# Mutating an antibody against a DUF3465 protein

The surface this antibody covers is mostly β-strand, with an adjoining loop, and mixes arginines with hydrophobic side chains. It belongs to a DUF3465 domain-containing protein from Verrucomicrobiota.

Target sequence: MIINIGEYVHIIHRQLFQSDAQRHFVGTVEGHEGNLIRVKGYLFAMDSSHSQFVRREQLRTRIVALSDAVIVNVLPSHVKIDHITYTHRPNGDIHITDGTDWRFDITHL

Starting antibody Fv: VH: EVQLVQSGAEVKKPGSSVKVSCKASGYTFTYYSIHWVRQAPGQGLEWIGEIEPVYGTPKYNQKFKDRATLTVDKSTSTAYMELSSLRSEDTAVYYCAREDNDPFYENLDVWGQGTLVTVSS VL: DIQMTQSPSSVSASVGDRVTITCKASQSIIDELAWYQQKPGKSPKLLIYKALGPQSGVPSRFSDSGSGTDFTLTISSLQPEDFATYFCQQVFSDHWTFGGGTKVEIK

Modelled complex:
């Protein structure tokens, strides 16, 4: 398994249609078995009325099947995983940050 | 073939306790949280709580936190809901339901058949 | 707590009618809403999770709309098998709540 326990991940549900909901999950890998990973973290869901991602309040533990239905980005170990926020720029760029100088461009994901 | 099968109907006296079982089959029990929901006769649905089956970590609706106990037995793929200090208003059908485990889905995709608990004096 | 107010509480309609059921949340739940159908004597069945659309096997006459606080379930052409009670549910908060239900009766 190339994703290790304790790593931070940013997980994107791949949109098949333009109308599909935009949902991201950010968390810490707690375990794995075959193509499944157990991740503890937060769901970020697009608020279509304000065109921005909003973090759901509840910390969740989820099982993710690693397949062509999701995109998984491994985040650097220095990231403050509990402080992830989304920055939406007028030009359409989207970045995630953790309140430090670190930035991750997700515009084309 | 994914199934949740609940224990049979129960008749209880006020002040007693009831323990309802929910046996899972056709899927990996430890990958999905189990929720409990009740429905009084002719009434709507009321969420009681959920339990994460790997660690046995429950979460309760505040209304029930002092009387409800959610547990699991991983070896038998069975979830349990115990409700103590029963009152007549606890008469309801009690459902267990499985939460979709995908990080993008937070809904109850499979339901047990329900267990009628009748509390009468 | 997020309260879900569902209306109407019941509706009588004829086969072929368009039926509209509304669900209002006491605060924004974005798109974190599910619709369930419950036939008499049966457990609830998930019809639509707003973020995913209708579940497999759900007839195309069932659709949903809305976001934020105001949501609608529509049955475009009512069929005899649609006689049931329909519930909305928010899954936005850590204390899940349901609407009071809408009983659809065929006239």
């Amino acid at each position: 398994m190339i994703i290790n326990i304790g790593e931070y991940v940013h997980i994107i549900h791949r949109q098949l249609f333009q109308s599909d909901a935009q949902r991201h999950f950010v968390g810490t890998v707690e375990g794995h078995e075959g193509n499944l990973i157990r991740v503890k973290g937060y769901l970020f869901a697009m608020d279509s009325s304000h065109s921005q991602f909003v973090r759901r309040e509840q910390l969740r533990t989820r099982i993710v099947a690693l397949s062509d239905a999701v995109i998984v980005n491994v985040l650097p170990s220095h990231v403050k995983i509990d402080h992830i926020t989304y920055t939406h720029r007028p030009n359409g760029d989207i970045h995630i940050t953790d309140g430090t100088d670190w930035r991750f461009d997700i515009t084309h994901l | 073939e994914v199934q949740l099968v609940q224990s049979g109907a129960e008749v209880k006296k006020p002040g007693s306790s009831v323990k309802v079982s929910c046996k899972a089959s056709g899927y990996t029990f430890t990958y999905y949280s189990i929720h409990w929901v009740r429905q009084a006769p002719g009434q709507g649905l009321e969420w009681i709580g959920e339990i994460e089956p790997v660690y046995g970590t429950p979460k309760y609706n505040q209304k029930f936190k002092d009387r409800a106990t959610l547990t699991v037995d991983k070896s038998t793929s069975t979830a349990y809901m115990e409700l103590s200090s029963l009152r007549s208003e606890d008469t309801a059908v009690y459902y267990c339901a499985r939460e979709d485990n995908d990080p993008f889905y937070e809904n109850l995709d499979v339901w047990g058949q329900g267990t009628l608990v009748t509390v009468s004096s | 707590d997020i309260q879900m107010t569902q209306s109407p509480s019941s509706v009588s309609a004829s086969v072929g009618d368009r039926v509209t059921i509304t669900c209002k949340a006491s605060q924004s739940i974005i798109d974190e809403l599910a619709w369930y159908q419950q036939k008499p004597g049966k457990s609830p069945k998930l019809l639509i999770y707003k973020a995913l659309g209708p579940q497999s096997g759900v007839p195309s006459r069932f659709s949903d709309s809305g976001s934020g606080t105001d949501f609608t379930l529509t049955i475009s052409s009512l069929q005899p098998e649609d006689f049931a009670t329909y519930f909305c549910q928010q899954v936005f908060s850590d204390h899940w709540t349901f609407g009071g239900g809408t009983k659809v009766e065929i006239k």

All structures and binding effects here are computed and would need experimental confirmation.

Antibody residues are marked HC (heavy chain) or LC (light chain), and unmarked residues are the target's. Numbering is sequential along each chain rather than by an antibody scheme. The starting design is the first lead.

## HC E106Y / LC I30H

Problem: What happens when tyrosine replaces a CDR-H3 glutamate and histidine replaces a CDR-L1 isoleucine?

Solution: HC E106Y/LC I30H is a predicted gain and becomes the current lead. HC Y106 trades salt bridges with R56, R60 and R62 for packing against L43, Q58, R60 and R62. LC H30 keeps contact with D47 and V54, reaches R56 and hydrogen-bonds to D47. This variant cannot separate their contributions.

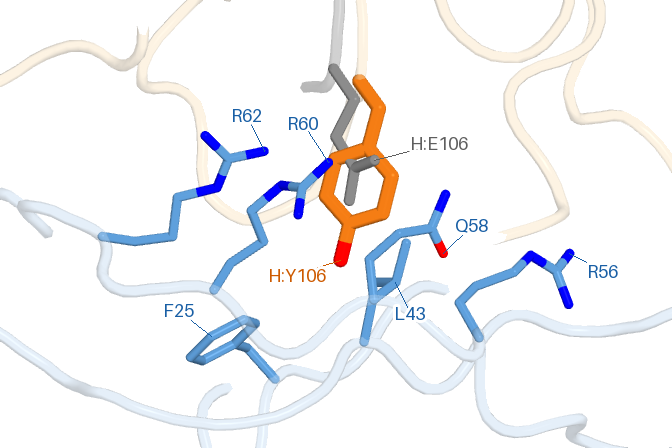
HC E106Y, with the old side chain gray, the new one orange, and target residues including L43, R56, R60 and R62 blue. In every panel, a dashed line is a polar contact in that particular model; the text goes by what most predictions agree on, which may be fewer bonds.

## HC D100E / LC S93N

Problem: Do slightly longer polar side chains in CDR-H3 and CDR-L3 matter?

Solution: HC D100E/LC S93N leaves predicted binding about level, and the lead stays. These positions still hydrogen-bond to R62 and Q58, respectively, through their backbones, which may explain the tolerance.

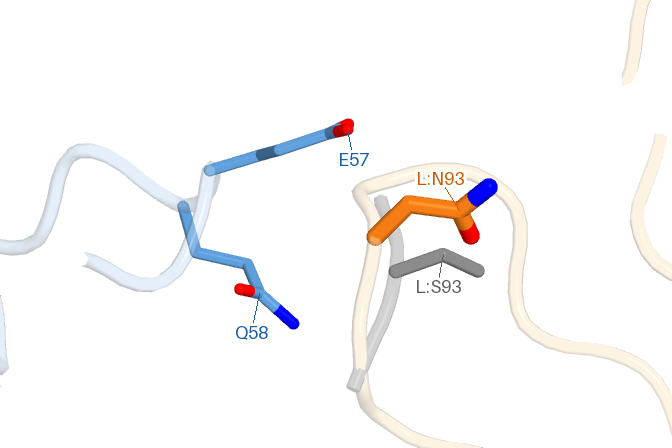
LC S93N beside E57 and Q58.

## HC H35W

Problem: HC H35 only grazes R60. How does a larger ring fare?

Solution: HC H35W is expected to hurt. The tryptophan finds no lasting target contact, and LC S93 loses its backbone bond to Q58, although LC D31 gains a salt bridge with R23. The bulk may disturb neighbouring loops.

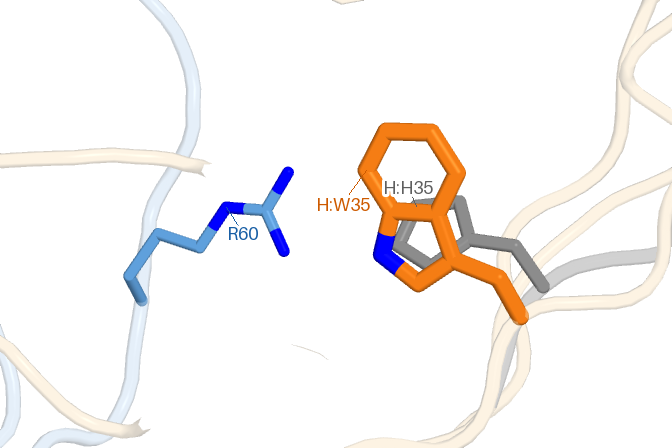
HC H35W near R60.

## LC W96H

Problem: LC W96 just brushes Q58 and R60. What does a smaller ring do?

Solution: With LC W96H, the modelled interaction gets weaker. The histidine has no stable target contact, the pose shifts, and HC E50 and HC E99 lose their salt bridges with R60. Tryptophan probably supports the shape of the binding site.

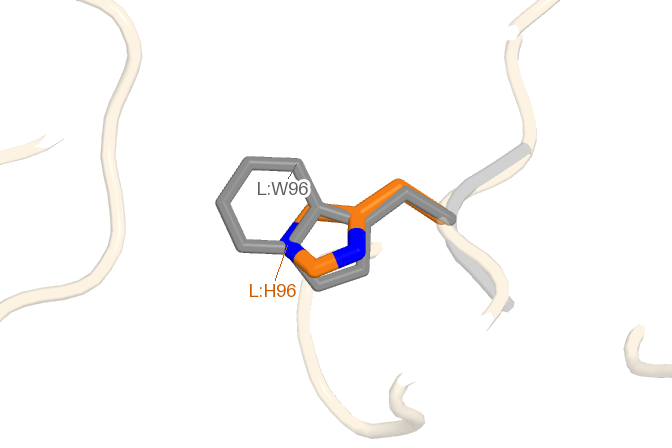
LC W96H, with the old binder overlaid on the new pose and no target residue near enough to draw.

## HC Y31F

Problem: What follows from removing this CDR-H1 hydroxyl?

Solution: HC Y31F is expected to be a stronger binder and is carried forward. The ring still rests on L36 and I63, hydrophobic partners that suit phenylalanine. Nearby, HC E52 gains hydrogen bonds to T61 and HC Y55 packs against it, so the benefit may be partly indirect.

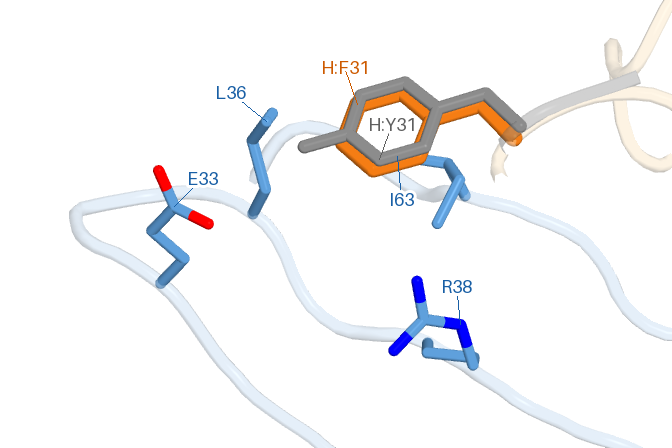
HC Y31F among E33, L36, R38 and I63.

## HC E99L

Problem: How does leucine compare with glutamate at the base of CDR-H3?

Solution: HC E99L brings a large predicted loss. Glutamate forms salt bridges with R60 and R62, whereas leucine merely skims R62. Leaving those arginines without this countercharge is the likely cost.

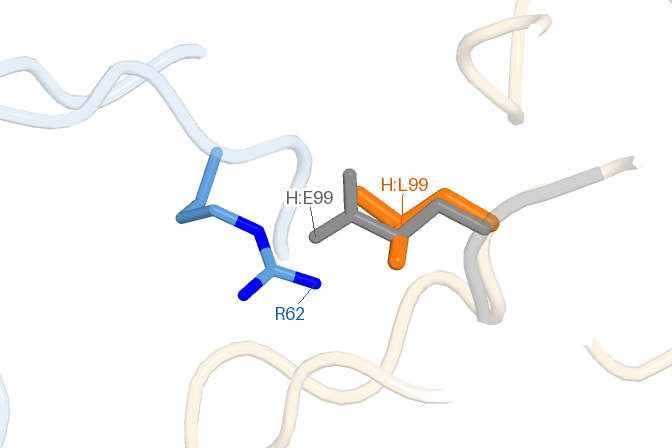
HC E99L near R62, with the old binder overlaid on the new pose.

## HC V54G

Problem: What if this CDR-H2 side chain is removed?

Solution: HC V54G is expected to be a much weaker binder. Valine's packing against R38 disappears, as do the bonds from HC E52 to T61, while HC Y55 switches from T61 to R38. Glycine's flexibility may also unsettle the loop.

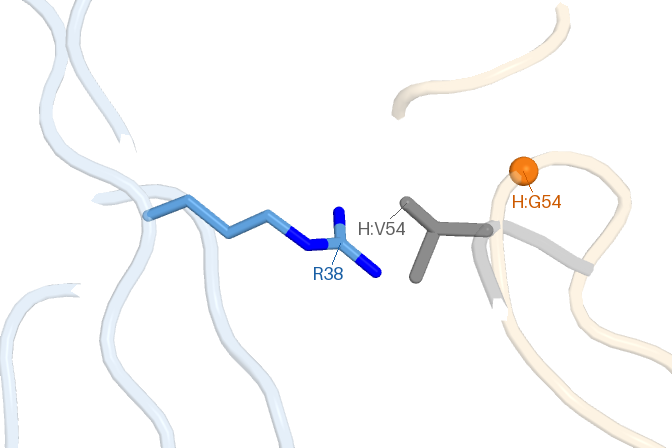
HC V54G beside R38.

## HC F31I/D100N

Problem: What comes of swapping a ring for a branched chain and an acid for its amide?

Solution: HC F31I/D100N is far inferior by the score. HC I31 touches I63 but no longer L36, and HC N100 lacks the backbone hydrogen bond to R62. Either mutation, or both, could be responsible.

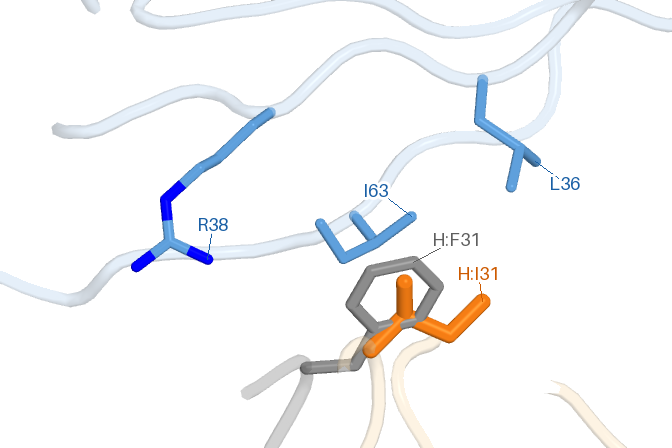
HC F31I with L36, R38 and I63.

## HC Y106W / LC H30E

Problem: How do a larger CDR-H3 ring and a CDR-L1 acid perform together?

Solution: HC Y106W/LC H30E is expected to hurt badly. No reliable pose emerges, so contacts cannot explain it. Tryptophan might crowd the tyrosine's site, and glutamate might repel D47, but both are guesses.

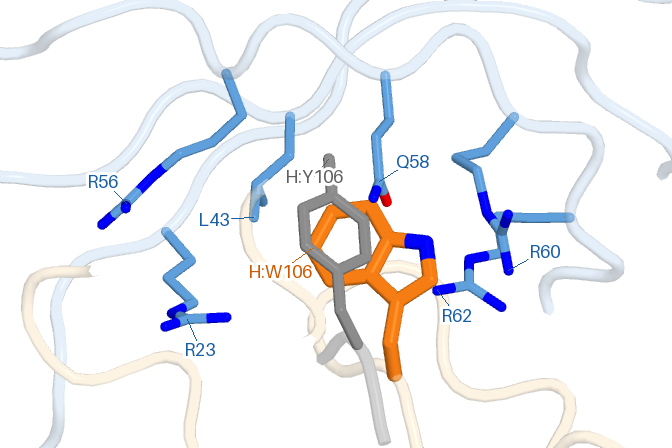
HC Y106W with R23, L43, R56, Q58, R60 and R62.

## HC F31Q

Problem: What does a polar amide do in place of this ring?

Solution: The modelled interaction gets much weaker with HC F31Q. Glutamine gives up the packing on L36 and I63 and finds no steady replacement. This patch appears to prefer a nonpolar ring.

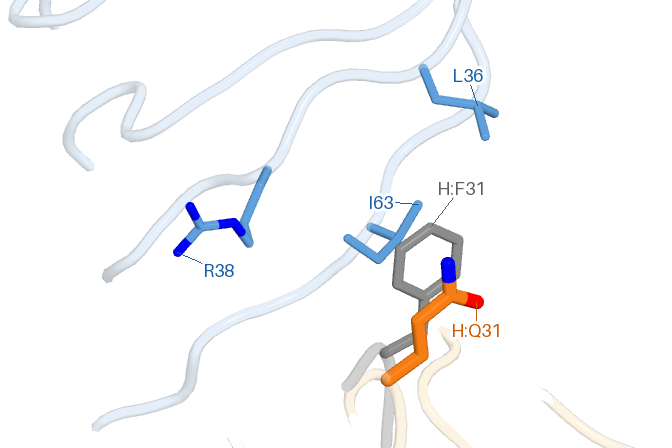
HC F31Q with L36, R38 and I63.

## LC F92W

Problem: Does enlarging this CDR-L3 aromatic change anything?

Solution: LC F92W is about equal by the score and is not kept. Tryptophan retains packing on R56, reaches V54 and adds a backbone hydrogen bond to Q58. Extra contacts need not improve predicted binding.

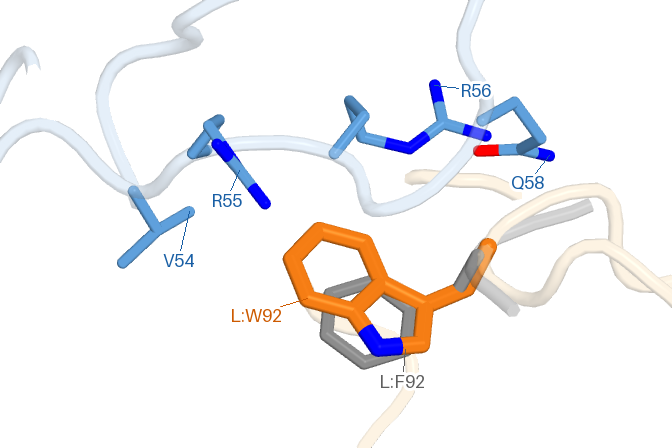
LC F92W beside V54, R55, R56 and Q58.

## HC Y106P

Problem: How does proline serve at this CDR-H3 position?

Solution: A large predicted loss follows HC Y106P. Tyrosine lies against L43, R56, Q58 and R62, but proline reaches only R62. HC D100 also loses its backbone bond to R62, perhaps because proline constrains the loop.

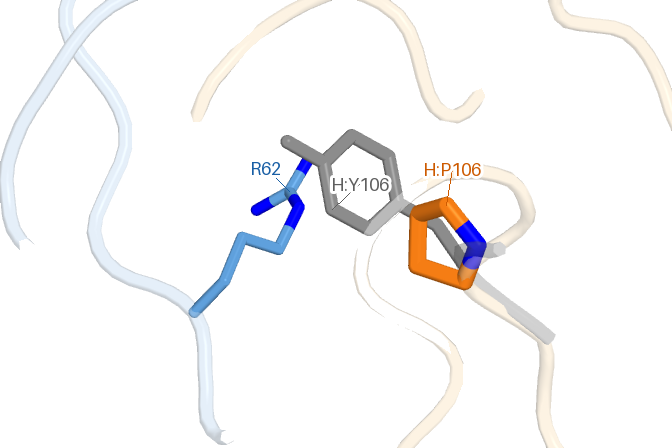
HC Y106P near R62, with the old binder overlaid on the new pose.

## HC E52K

Problem: What is the effect of reversing this CDR-H2 charge?

Solution: HC E52K is expected to be a far weaker binder. Glutamate hydrogen-bonds to the side chain and backbone of T61, while the lysine variant cannot be placed reliably. Repulsion from this arginine-rich surface is plausible, though no contacts confirm it.

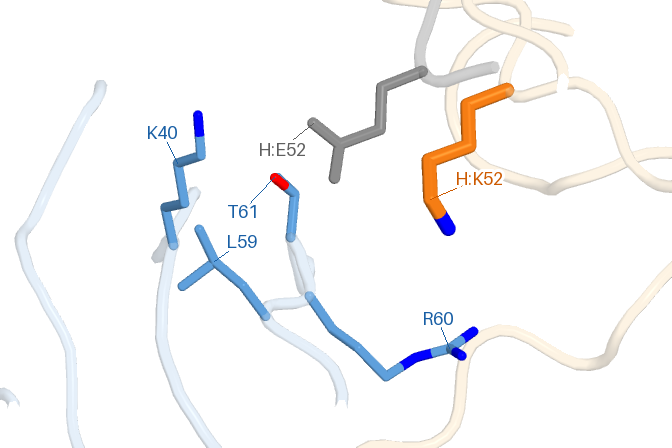
HC E52K with K40, L59, R60 and T61.

## LC H30I

Problem: What happens when the original isoleucine returns?

Solution: LC H30I is expected to help, and it joins the current lead. Isoleucine forfeits the hydrogen bond to D47 but packs against both D47 and V54, and LC D31 gains salt bridges with R23 and R56. This suggests that HC E106Y drove the earlier paired gain.

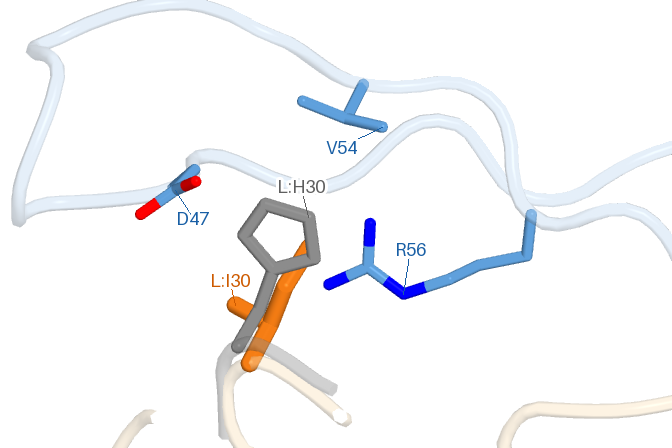
LC H30I beside D47, V54 and R56.

## HC F104Y

Problem: What does adding a hydroxyl to this CDR-H3 ring do?

Solution: HC F104Y makes the modelled interaction much weaker. Phenylalanine nestles among I11, I12, H13, R23, H24 and V70. Tyrosine hydrogen-bonds to H13 and touches F25 and L43, but leaves I11, I12 and V70. That nonpolar part of the pocket probably disfavors a hydroxyl.

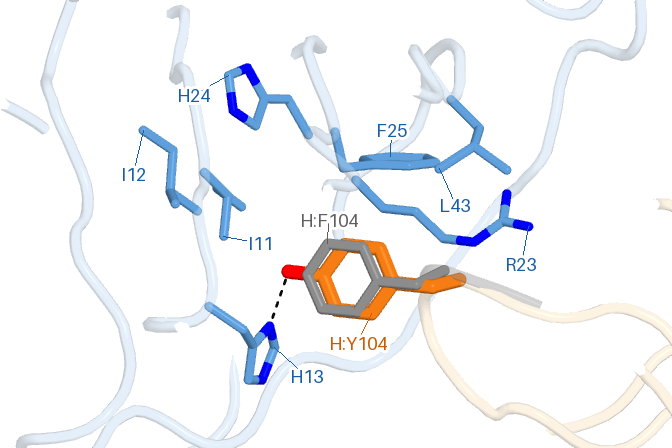
HC F104Y among I11, I12, H13, R23, H24, F25 and L43.

## HC F104Y/Y106D

Problem: How does the same tyrosine fare alongside an aspartate at HC position 106?

Solution: Against the current lead, HC F104Y/Y106D is a large predicted loss. HC D106 replaces ring packing with salt bridges to R56, R60 and R62, while HC Y104 again misses I11, I12 and V70. Since HC F104Y alone is so costly, the aspartate's effect remains unclear.

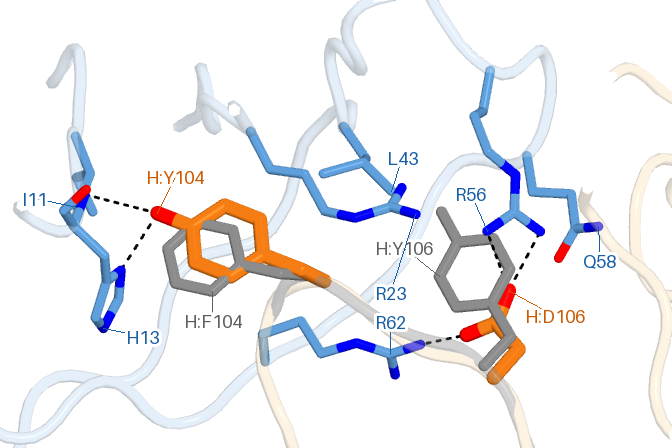
HC F104Y/Y106D with I11, H13, R23, L43, R56, Q58 and R62.

## HC F104L

Problem: How does an aliphatic side chain compare with the ring here?

Solution: HC F104L is far inferior by the score. Leucine keeps contact with H13 and R23 but loses I11, I12, H24 and V70. The pocket seems to require phenylalanine's size and shape as well as its hydrophobicity.

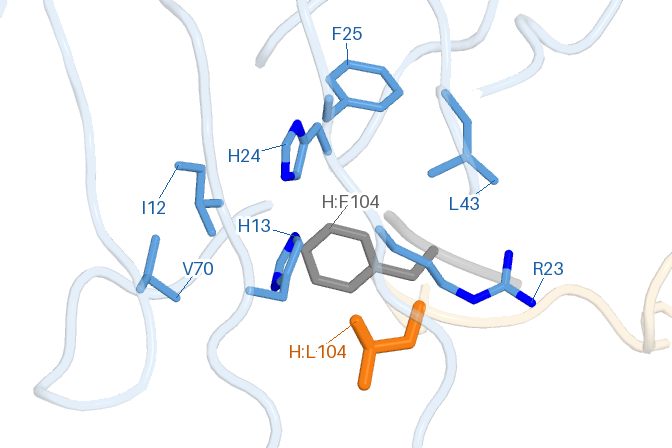
HC F104L among I12, H13, R23, H24, F25, L43 and V70.

## HC S33Y

Problem: HC S33 has no lasting target contact. What does a larger side chain do?

Solution: With HC S33Y the modelled interaction gets stronger, and the mutation is kept. Tyrosine packs against R60 and T61 and hydrogen-bonds to the T61 backbone. This apparently outweighs losing the HC E52 bonds to T61 and the HC V54 contact with R38.

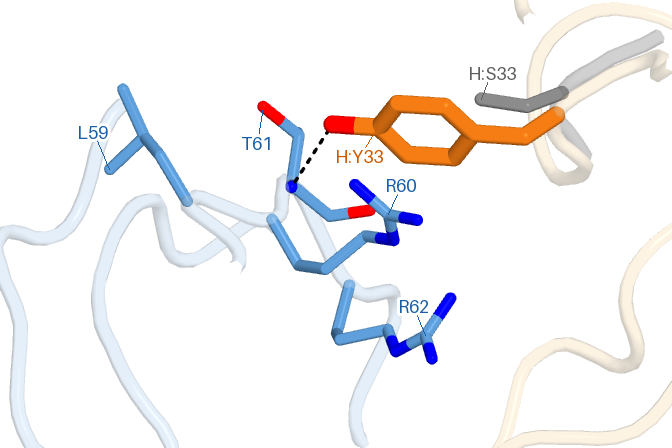
HC S33Y beside L59, R60, T61 and R62.

## The resulting design

The best design carries HC Y31F/S33Y/E106Y with the original light chain. It is expected to be a much stronger binder than the start, and its interface is predicted with confidence.

Final sequence: VH: EVQLVQSGAEVKKPGSSVKVSCKASGYTFTFYYIHWVRQAPGQGLEWIGEIEPVYGTPKYNQKFKDRATLTVDKSTSTAYMELSSLRSEDTAVYYCAREDNDPFYYNLDVWGQGTLVTVSS VL: DIQMTQSPSSVSASVGDRVTITCKASQSIIDELAWYQQKPGKSPKLLIYKALGPQSGVPSRFSDSGSGTDFTLTISSLQPEDFATYFCQQVFSDHWTFGGGTKVEIK

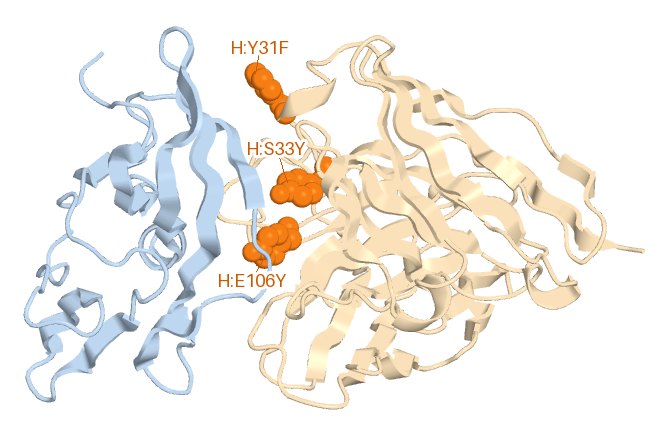
The whole final complex, with the target pale blue, the binder pale orange and side chains that differ from the start as orange spheres.

## What this target wants

The predictions favor aromatic rings matched to their sites: HC F104 in the pocket lined by I11, I12 and V70, HC F31 on L36 and I63, HC Y33 against R60 and T61, and probably HC Y106 by L43, R56 and Q58. Nonpolar LC I30 is preferred to histidine beside V54.

They also favor acids facing the arginines. HC E99 pairs with R60 and R62, and the model places HC E50 at R60 and LC E32 at R23 and R56, though those two are never mutated.

The predictions argue against polar or smaller replacements for HC F31 and HC F104, leucine at HC 99, lysine at HC 52, glycine at HC 54 and proline at HC 106. They also favor keeping HC H35 and LC W96, which hardly touch the target but seem to support the residues that do.